# Reading the interface between a minibinder and SecB

The target was SecB from Gammaproteobacteria, a chaperone that keeps newly made proteins unfolded for export. The site combined an exposed β-strand with the helices beside it. A 63-residue minibinder paired its fourth strand with that target strand, backbone to backbone, and laid its other three strands against a glutamine-rich helix.

Target sequence: MSEQENTTEAEQTEAAQSQTQAQQPQIQIQRVYLKDMSFESPNSPQSFSLTGKPEIGVELNSKGRQVADTAYEVVLNITVTSKSDDKVIYLAEIQQAGLFHIANVPEQAMGQVLGAFCPNILFPYAREAVDSLVSRGGFPAIMLSPVNFDALYAQNVAQQAAAQAAENGAAEPETKA

Starting binder sequence: QSVYVRKTPNYIYIYIEDTLEVVVGGKTYEIDIETSYEHRSDKEKGISHEFELNIKIIIRQLN

Predicted complex (target, then binder):
């Protein structure tokens, strides 16, 4: 009675989950790992005496590549450069990787998966690694603003749509005259 | 701020540039943001799927 109902509900849940996995995108992180990590502070110890306003450069690059049938490696490369008066205070680089299982994703959605979903998962790991490197260099943590890759991707899609609409509308604002 | 979009059936390139000012703890920062998104899929040229997102951020303290 209650165990029969629990078994029936569990079977329905598993069936729904299985049916959902067979019909919808499936994205699972399998492994998170560093591929590279480097730090340089070429002008220390003089850098600790600088009173100028620092300039922080952050470069992020995210690339996804298929490594097997449903396996993709996404590498988030973060480079942070701190400068003052055109002198390098430090340079930090992290290559944070993730191995993802990606199945049943339509081709038009792969950009969002590789360009937003995967980097969002990797970014906290990469940020922690950068903060660790900077702290080991003897410098205070630099504010790495949280990056919202979903918002960036959505903005890219919206700009693509706006450019298409402007091209269509601008061509025919008053066409009958 | 500026936006650049290039789209063909096999290629999408989006470039966005913006500048912000932010005040934190009485200090003013200028933030330059440069983002590019590129997707290439051209089976005739042997390009299956190439996705790349690049983000460049420069933060300058002004005061």
């Amino acid at each position: 009675m209650s165990e029969q109902e629990n078994t029936t509900e569990a079977e329905q849940t598993e069936a729904a989950q299985s049916q959902t996995q067979a019909q919808q995108p499936q994205i699972q992180i399998q492994r998170v790992y560093l591929k590279d990590m480097s730090f340089e502070s070429p002008n220390s110890p003089q850098s600790f005496s600088l009173t100028g306003k620092p300039e922080i450069g952050v470069e992020l690059n995210s690339k996804g590549r298929q490594v097997a049938d449903t396996a993709y490696e996404v590498v988030l490369n973060i480079t942070v450069t701190s400068k003052s008066d055109d002198k390098v205070i430090y340079l930090a680089e992290i290559q944070q990787a993730g191995l993802f299982h990606i199945a049943n994703v339509p081709e038009q959605a792969m950009g969002q998966v590789l360009g937003a979903f995967c980097p969002n998962i990797l970014f906290p790991y990469a940020r922690e690694a950068v903060d660790s490197l900077v702290s080991r260099g003897g410098f205070p943590a630099i504010m790495l603003s949280p990056v919202n890759f979903d918002a960036l991707y959505a903005q890219n899609v919206a700009q693509q749509a706006a450019a298409q609409a402007a091209e269509n509308g601008a061509a025919e604002p008053e066409t009958k005259a | 701020q500026s936006v650049y979009v290039r789209k063909t059936p096999n290629y999408i390139y989006i470039y966005i540039e913006d500048t912000l000012e932010v005040v934190v703890g009485g200090k003013t920062y200028e933030i330059d943001i440069e983002t590019s998104y590129e997707h290439r899929s051209d089976k005739e040229k042997g390009i299956s799927h190439e996705f790349e997102l690049n983000i460049k951020i420069i933060i300058r303290q002004l005061n």

All structures and outcomes here were computed, and none was checked by experiment. Each variant was made by editing the best binder so far, called the parent.

## The paired strand and its surroundings

The first edit, Ile58→Val, shortened a fourth-strand side chain that rested against target Glu55. What it did to predicted binding was leave it about as it was. Valine kept that contact, suggesting that isoleucine's extra carbon added little.

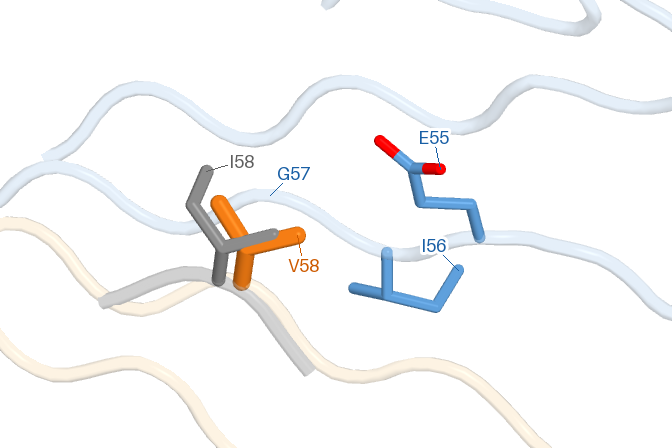
Ile58→Val near target Glu55, Ile56 and Gly57, with the old side chain gray, the new one orange and target residues blue. In every panel, a dashed line is a polar contact in that particular model; a bond that most other predictions lack is treated as absent in the text.

Val3→Asn put a polar amide on the first strand, where valine had leaned on target Gln159. The predicted effect on binding was negative. The variant could not be placed reliably on SecB, so its contacts were unknown. Valine may have suited both the strand and the nonpolar stem of that glutamine better.

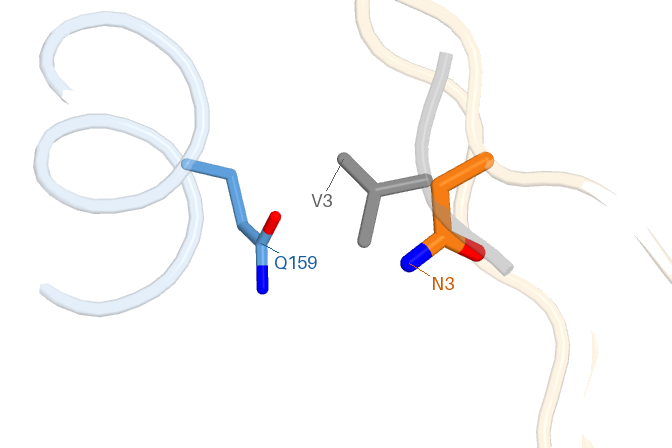
Val3→Asn beside target Gln159.

Lys7→Arg/Ile12→Ser/His49→Tyr changed two regions. Binder Lys7 had grazed target Gln160, binder Ile12 had packed against it, and the binder's loop residue His49 had hydrogen-bonded to target Glu107. The variant was predicted to bind about equally well. The tyrosine traded that bond for a backbone one with target Gln66 and lay against target Glu107 and Met110. The arginine and serine made only glancing contacts, and binder Val3 left target Gln159, so gains and losses may have cancelled.

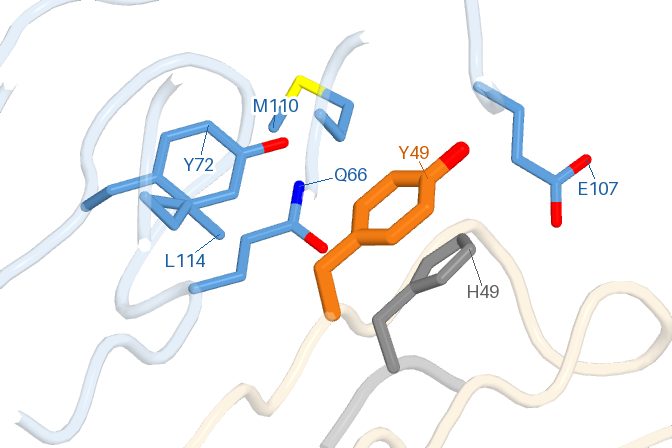
His49→Tyr among target Gln66, Tyr72, Glu107, Met110 and Leu114.

Lys56→Arg exchanged positive side chains at a fourth-strand position that only brushed target Val58 and Glu59. I'd call it neutral for predicted binding. Arginine touched the same pair just as lightly.

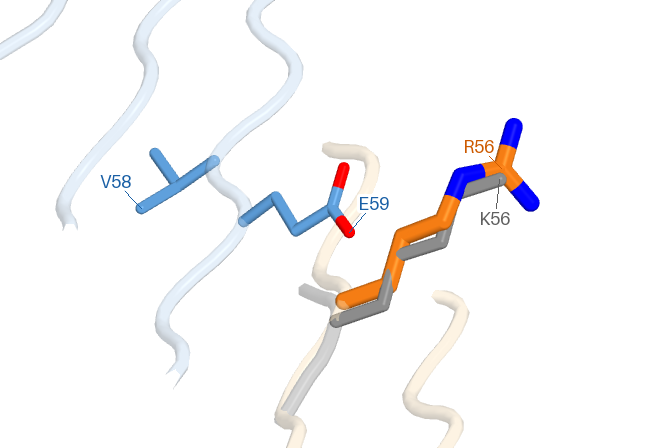
Lys56→Arg beside target Val58 and Glu59.

Lys7→Leu removed the charge from the first-strand residue that grazed target Gln160. Predicted affinity after this edit was reduced. No dependable bound structure emerged, and lysine's faint contact did not explain the drop.

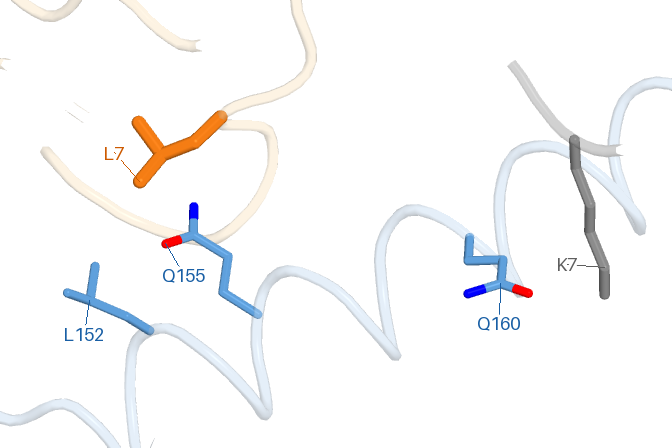
Lys7→Leu, laid onto the parent's pose, near target Leu152, Gln155 and Gln160.

Ile16→Asp placed an acid on the second strand, where isoleucine had packed against target Gln155. With it introduced, the computed verdict for binding was impairment. The binder's placement became uncertain. Aspartate is a poor strand former and costly to shield from water, and either trait could have mattered.

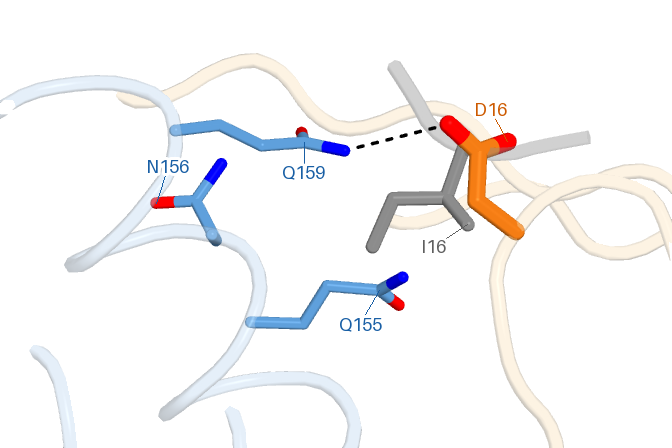
Ile16→Asp near target Gln155, Asn156 and Gln159.

Glu52→Trp replaced a fourth-strand glutamate that hydrogen-bonded to target Asn61 and lay against target Lys63. What this did to modelled binding was weaken it, leaving no trustworthy arrangement of the two chains. A bulky ring was probably a poor substitute for an acid beside an amide and a positive charge.

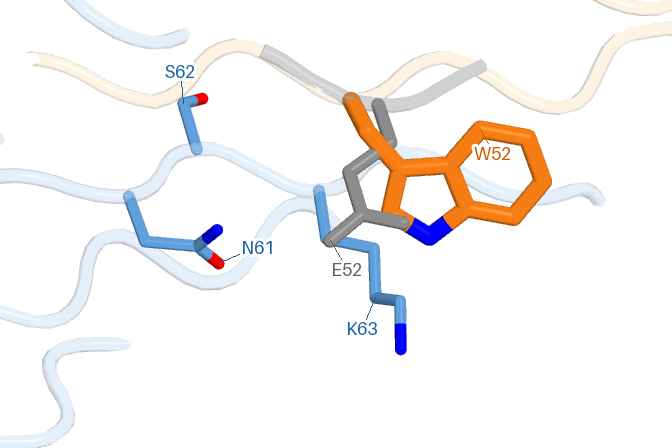
Glu52→Trp across from target Asn61, Ser62 and Lys63.

Lys7→Glu/Ile12→Ser/Ile59→Leu altered two neighbours of target Gln160, plus a residue whose backbone paired with target Ile56. The effect on predicted binding was negative. With the complex unresolved and three edits made together, none could be singled out. The starting design remained the parent.

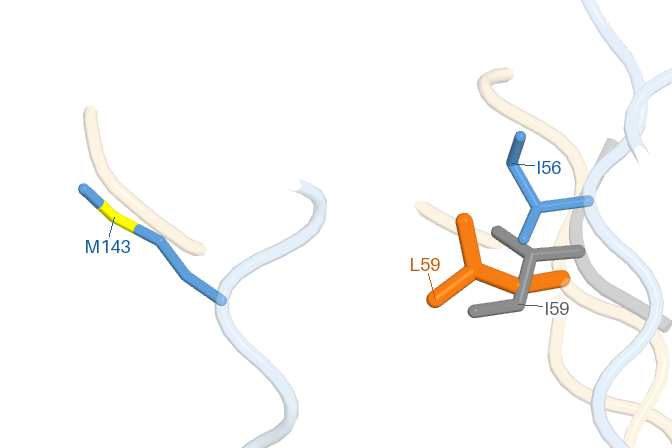
Ile59→Leu near target Ile56 and Met143.

## The helix-facing sheet and the loop

Ile14→Thr/Tyr37→Met/Ser48→Asn spanned two strands and a loop. Binder Ile14 had rested on target Asn156 and Gln160, and binder Tyr37 on target Tyr153 and Asn156, while the serine had no steady partner. This variant was predicted to bind better, and it became the parent.

The threonine stayed against target Asn156 and added a hydrogen bond to target Gln160, and the methionine kept the tyrosine's partners. The asparagine hydrogen-bonded to target Gln66 and Tyr72. Elsewhere, binder Val5 gained packing with target Gln160, and binder Phe51 with target Tyr153. Matching polar groups to a polar surface plausibly helped, though no edit was tested alone.

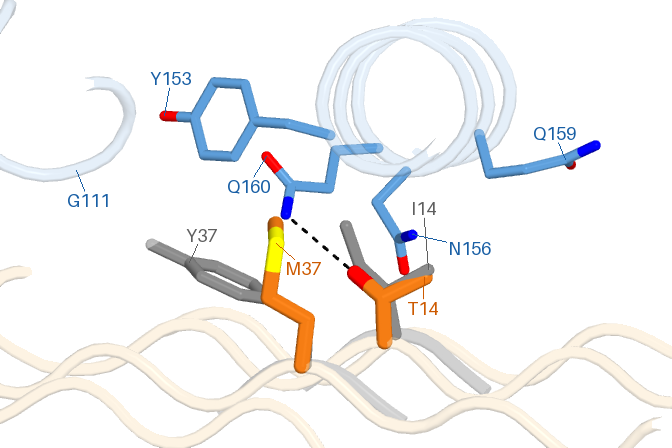
Tyr37→Met and Ile14→Thr with target Gly111, Tyr153, Asn156, Gln159 and Gln160.

Thr35→Ile changed a third-strand residue that just reached target Asn156. I'd call it a winner for predicted binding, and it was carried forward. Isoleucine brushed target Leu152 as well. Such light contacts were a thin explanation, but a greasier side chain that favors strands may have fitted better beside that leucine.

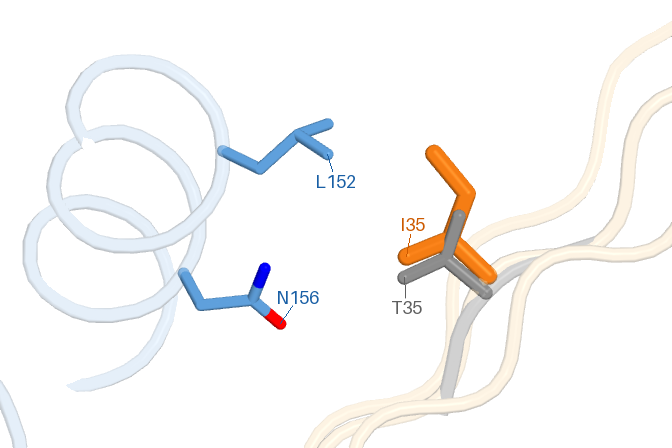
Thr35→Ile beside target Leu152 and Asn156.

His49→Tyr came next on its own, replacing a histidine that hydrogen-bonded to target Glu107 and also packed against target Met110. Predicted affinity afterward was sharply reduced. Tyrosine lay against target Met110 and Leu114 and bonded to the backbone of target Gly111. The link to target Glu107 was gone, and binder Asn48 lost its hold on target Gln66 and Tyr72. The same edit had been tolerated in a combination that still had serine at binder position 48, so the larger ring may have disrupted the newer loop arrangement.

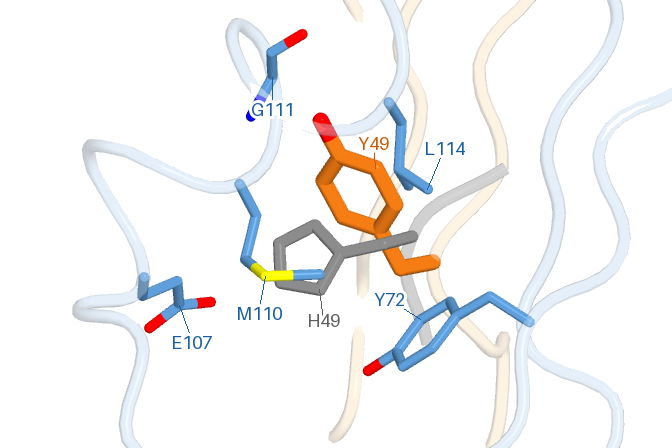
His49→Tyr among target Tyr72, Glu107, Met110, Gly111 and Leu114.

Arg6→Asp reversed a first-strand charge that had no lasting contact with SecB. With it introduced, the predicted verdict for binding was essentially no change. Aspartate found no steady partner either.

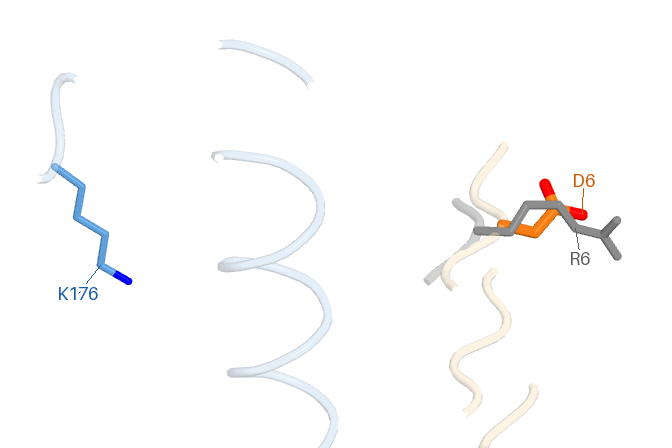
Arg6→Asp shown with target Lys176.

Ile16→Val trimmed the side chain resting on target Gln155. What the trim did to computed binding was leave it about the same, and the parent stayed. Valine only skimmed target Gln159, and binder Ile55 lost its packing with target Leu152. Given the aspartate result, nonpolar character or strand preference seemed to count for more here than reach.

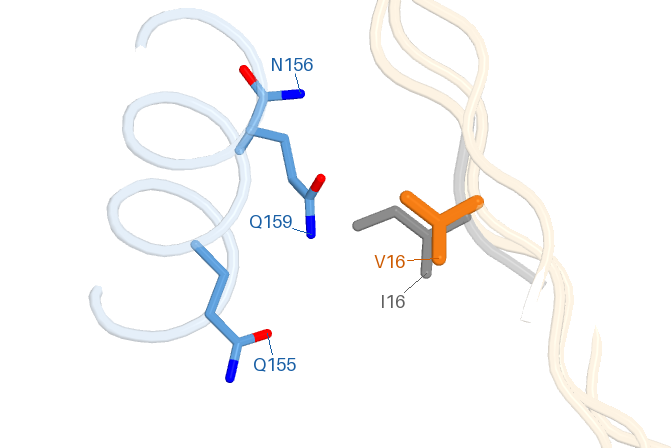
Ile16→Val near target Gln155, Asn156 and Gln159.

Ser41→Asn lengthened a loop residue that scarcely reached target Glu107. The predicted effect on binding was positive, and this variant became the parent. Asparagine hydrogen-bonded to that glutamate, probably because its amide could span a gap that serine could not. The gain apparently outweighed a lost hydrogen bond between binder Asn48 and target Gln66.

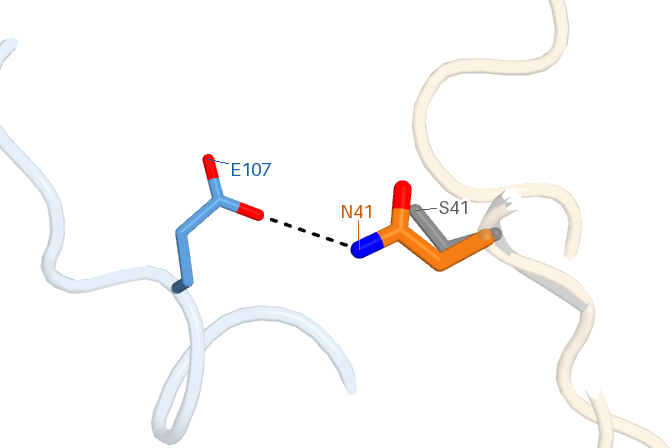
Ser41→Asn beside target Glu107.

## The fourth strand and the contacts flanking it

Ile55→Met edited a residue that paired with the backbone of target Leu60 and nestled against both that leucine and target Leu152. The variant was expected to bind worse. Methionine kept the contacts with target Leu60 but exchanged target Leu152 for Val147. Losing that same contact had been harmless with Ile16→Val, so the cost may instead have come from swapping a branched side chain for a flexible one.

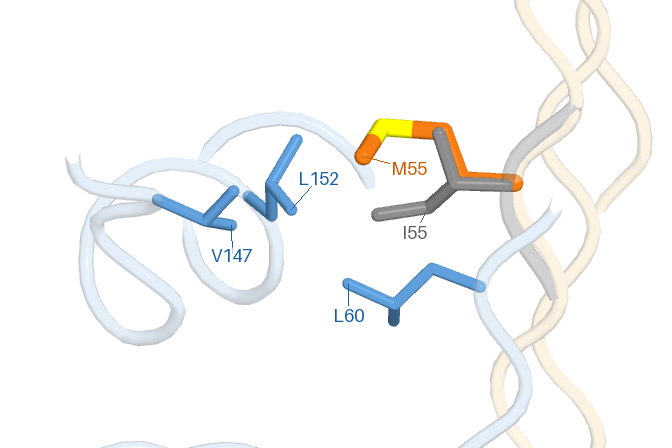
Ile55→Met among target Leu60, Val147 and Leu152.

Thr14→Val/Ile16→Ser/Asn48→Lys replaced residues that, respectively, hydrogen-bonded to target Gln160, rested on target Gln155 and hydrogen-bonded to target Tyr72. I'd call the combination a loser for predicted binding. All three interactions vanished, as did a salt bridge from binder Lys43 to target Glu107 and a backbone bond from binder Gln61 to target Pro54. New contacts, including a hydrogen bond from binder Lys7 to target Gln160, evidently did not compensate.

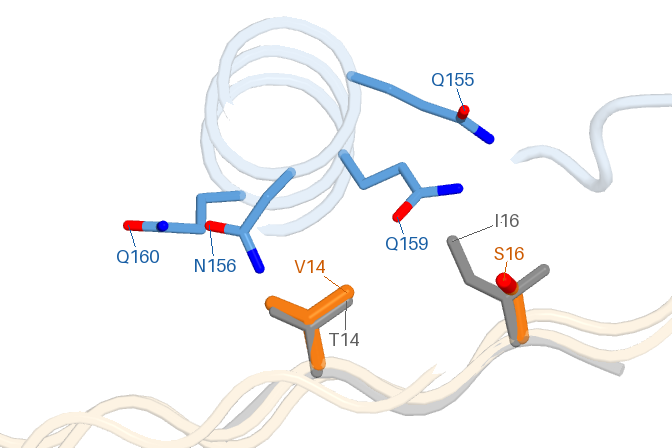
Thr14→Val and Ile16→Ser facing target Gln155, Asn156, Gln159 and Gln160.

Ile12→Ser/Asn48→Arg/His49→Gly changed a residue lying on target Gln160 and the loop pair bonded to target Tyr72 and Glu107. Modelled affinity after these edits was greatly reduced. All three new residues made only faint contacts, and binder Gln61 came away from target Pro54. Losing both loop anchors was a likely cause, perhaps compounded by glycine's flexibility, though the edits were not separated.

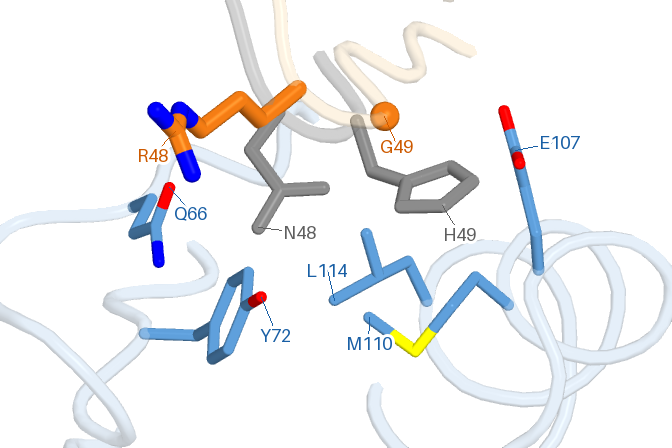
His49→Gly and Asn48→Arg among target Gln66, Tyr72, Glu107, Met110 and Leu114.

Thr14→Tyr/His49→Lys/Leu62→Trp replaced hydrogen-bond partners of target Gln160 and Glu107, along with a leucine whose backbone bonded to target Lys53. With these introduced, the predicted verdict for binding was severe impairment. No credible docking remained to explain it. The large rings may have crowded the interface, or lysine may have failed to mimic histidine's compact fit.

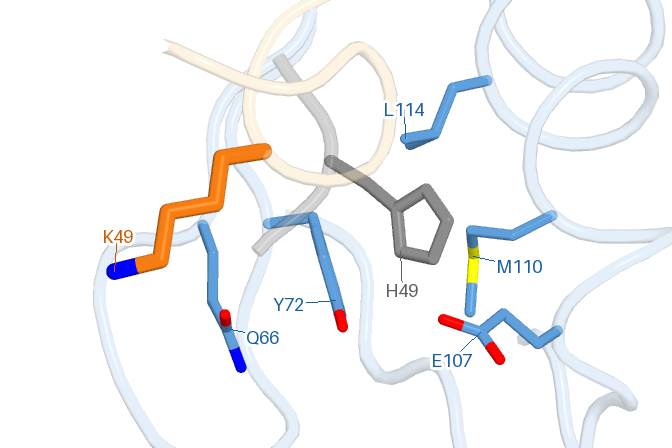
His49→Lys among target Gln66, Tyr72, Glu107, Met110 and Leu114.

Glu52→Ile put a branched hydrocarbon in place of the acid touching target Asn61 and Lys63. What it did to predicted binding was weaken it. Isoleucine still met the lysine but lost the asparagine. Binder Gln61 also parted from target Pro54, although binder Asn48 regained its bond to target Gln66. Together with the tryptophan result, this suggested that glutamate's polar tip mattered.

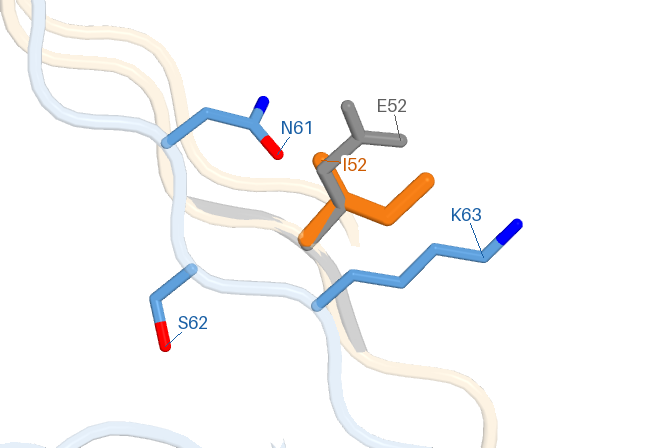
Glu52→Ile across from target Asn61, Ser62 and Lys63.

## The whole interface

The best design carried Ile14→Thr/Thr35→Ile/Tyr37→Met/Ser41→Asn/Ser48→Asn. It was predicted to bind far better than the start, with a confidently modelled interface.

Final binder sequence: QSVYVRKTPNYIYTYIEDTLEVVVGGKTYEIDIEISMEHRNDKEKGINHEFELNIKIIIRQLN

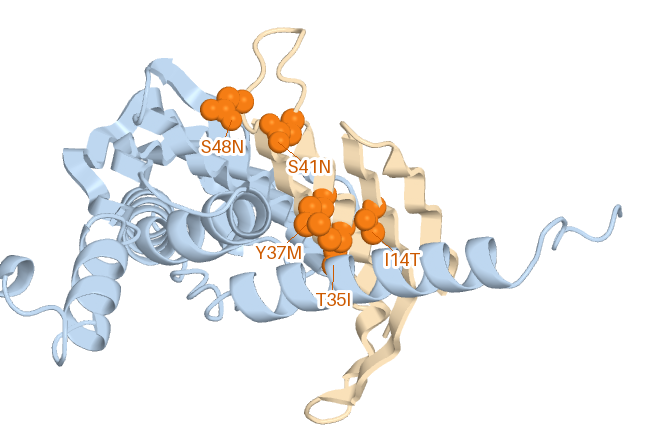
The final complex, with the target pale blue, the binder pale orange and side chains that differ from the start as orange spheres.

The predictions favored a binder strand paired along target Pro54 to Gly64, with hydrophobic binder Phe51, Leu53 and Ile55 reaching toward the helices. On that strand, isoleucine was preferred to methionine at position 55, and glutamate to either hydrophobic replacement at 52.

Against the glutamine-rich helix, they favored nonpolar, branched side chains at binder positions 3, 16 and 35. Binder Thr14 and Met37 also suited this face, though their support came only as part of a group. In the loop, the preferred arrangement surrounded target Glu107 with binder Asn41, Lys43 and His49, while binder Asn48 bonded to target Tyr72.

Conservative swaps at binder positions 56 and 58 and a charge reversal at 6 made little difference. The predictions argued against asparagine at binder position 3, leucine at 7 and aspartate at 16. Above all, they favored keeping binder His49 once Asn48 sat beside it, since every variant with a large predicted loss had replaced that histidine.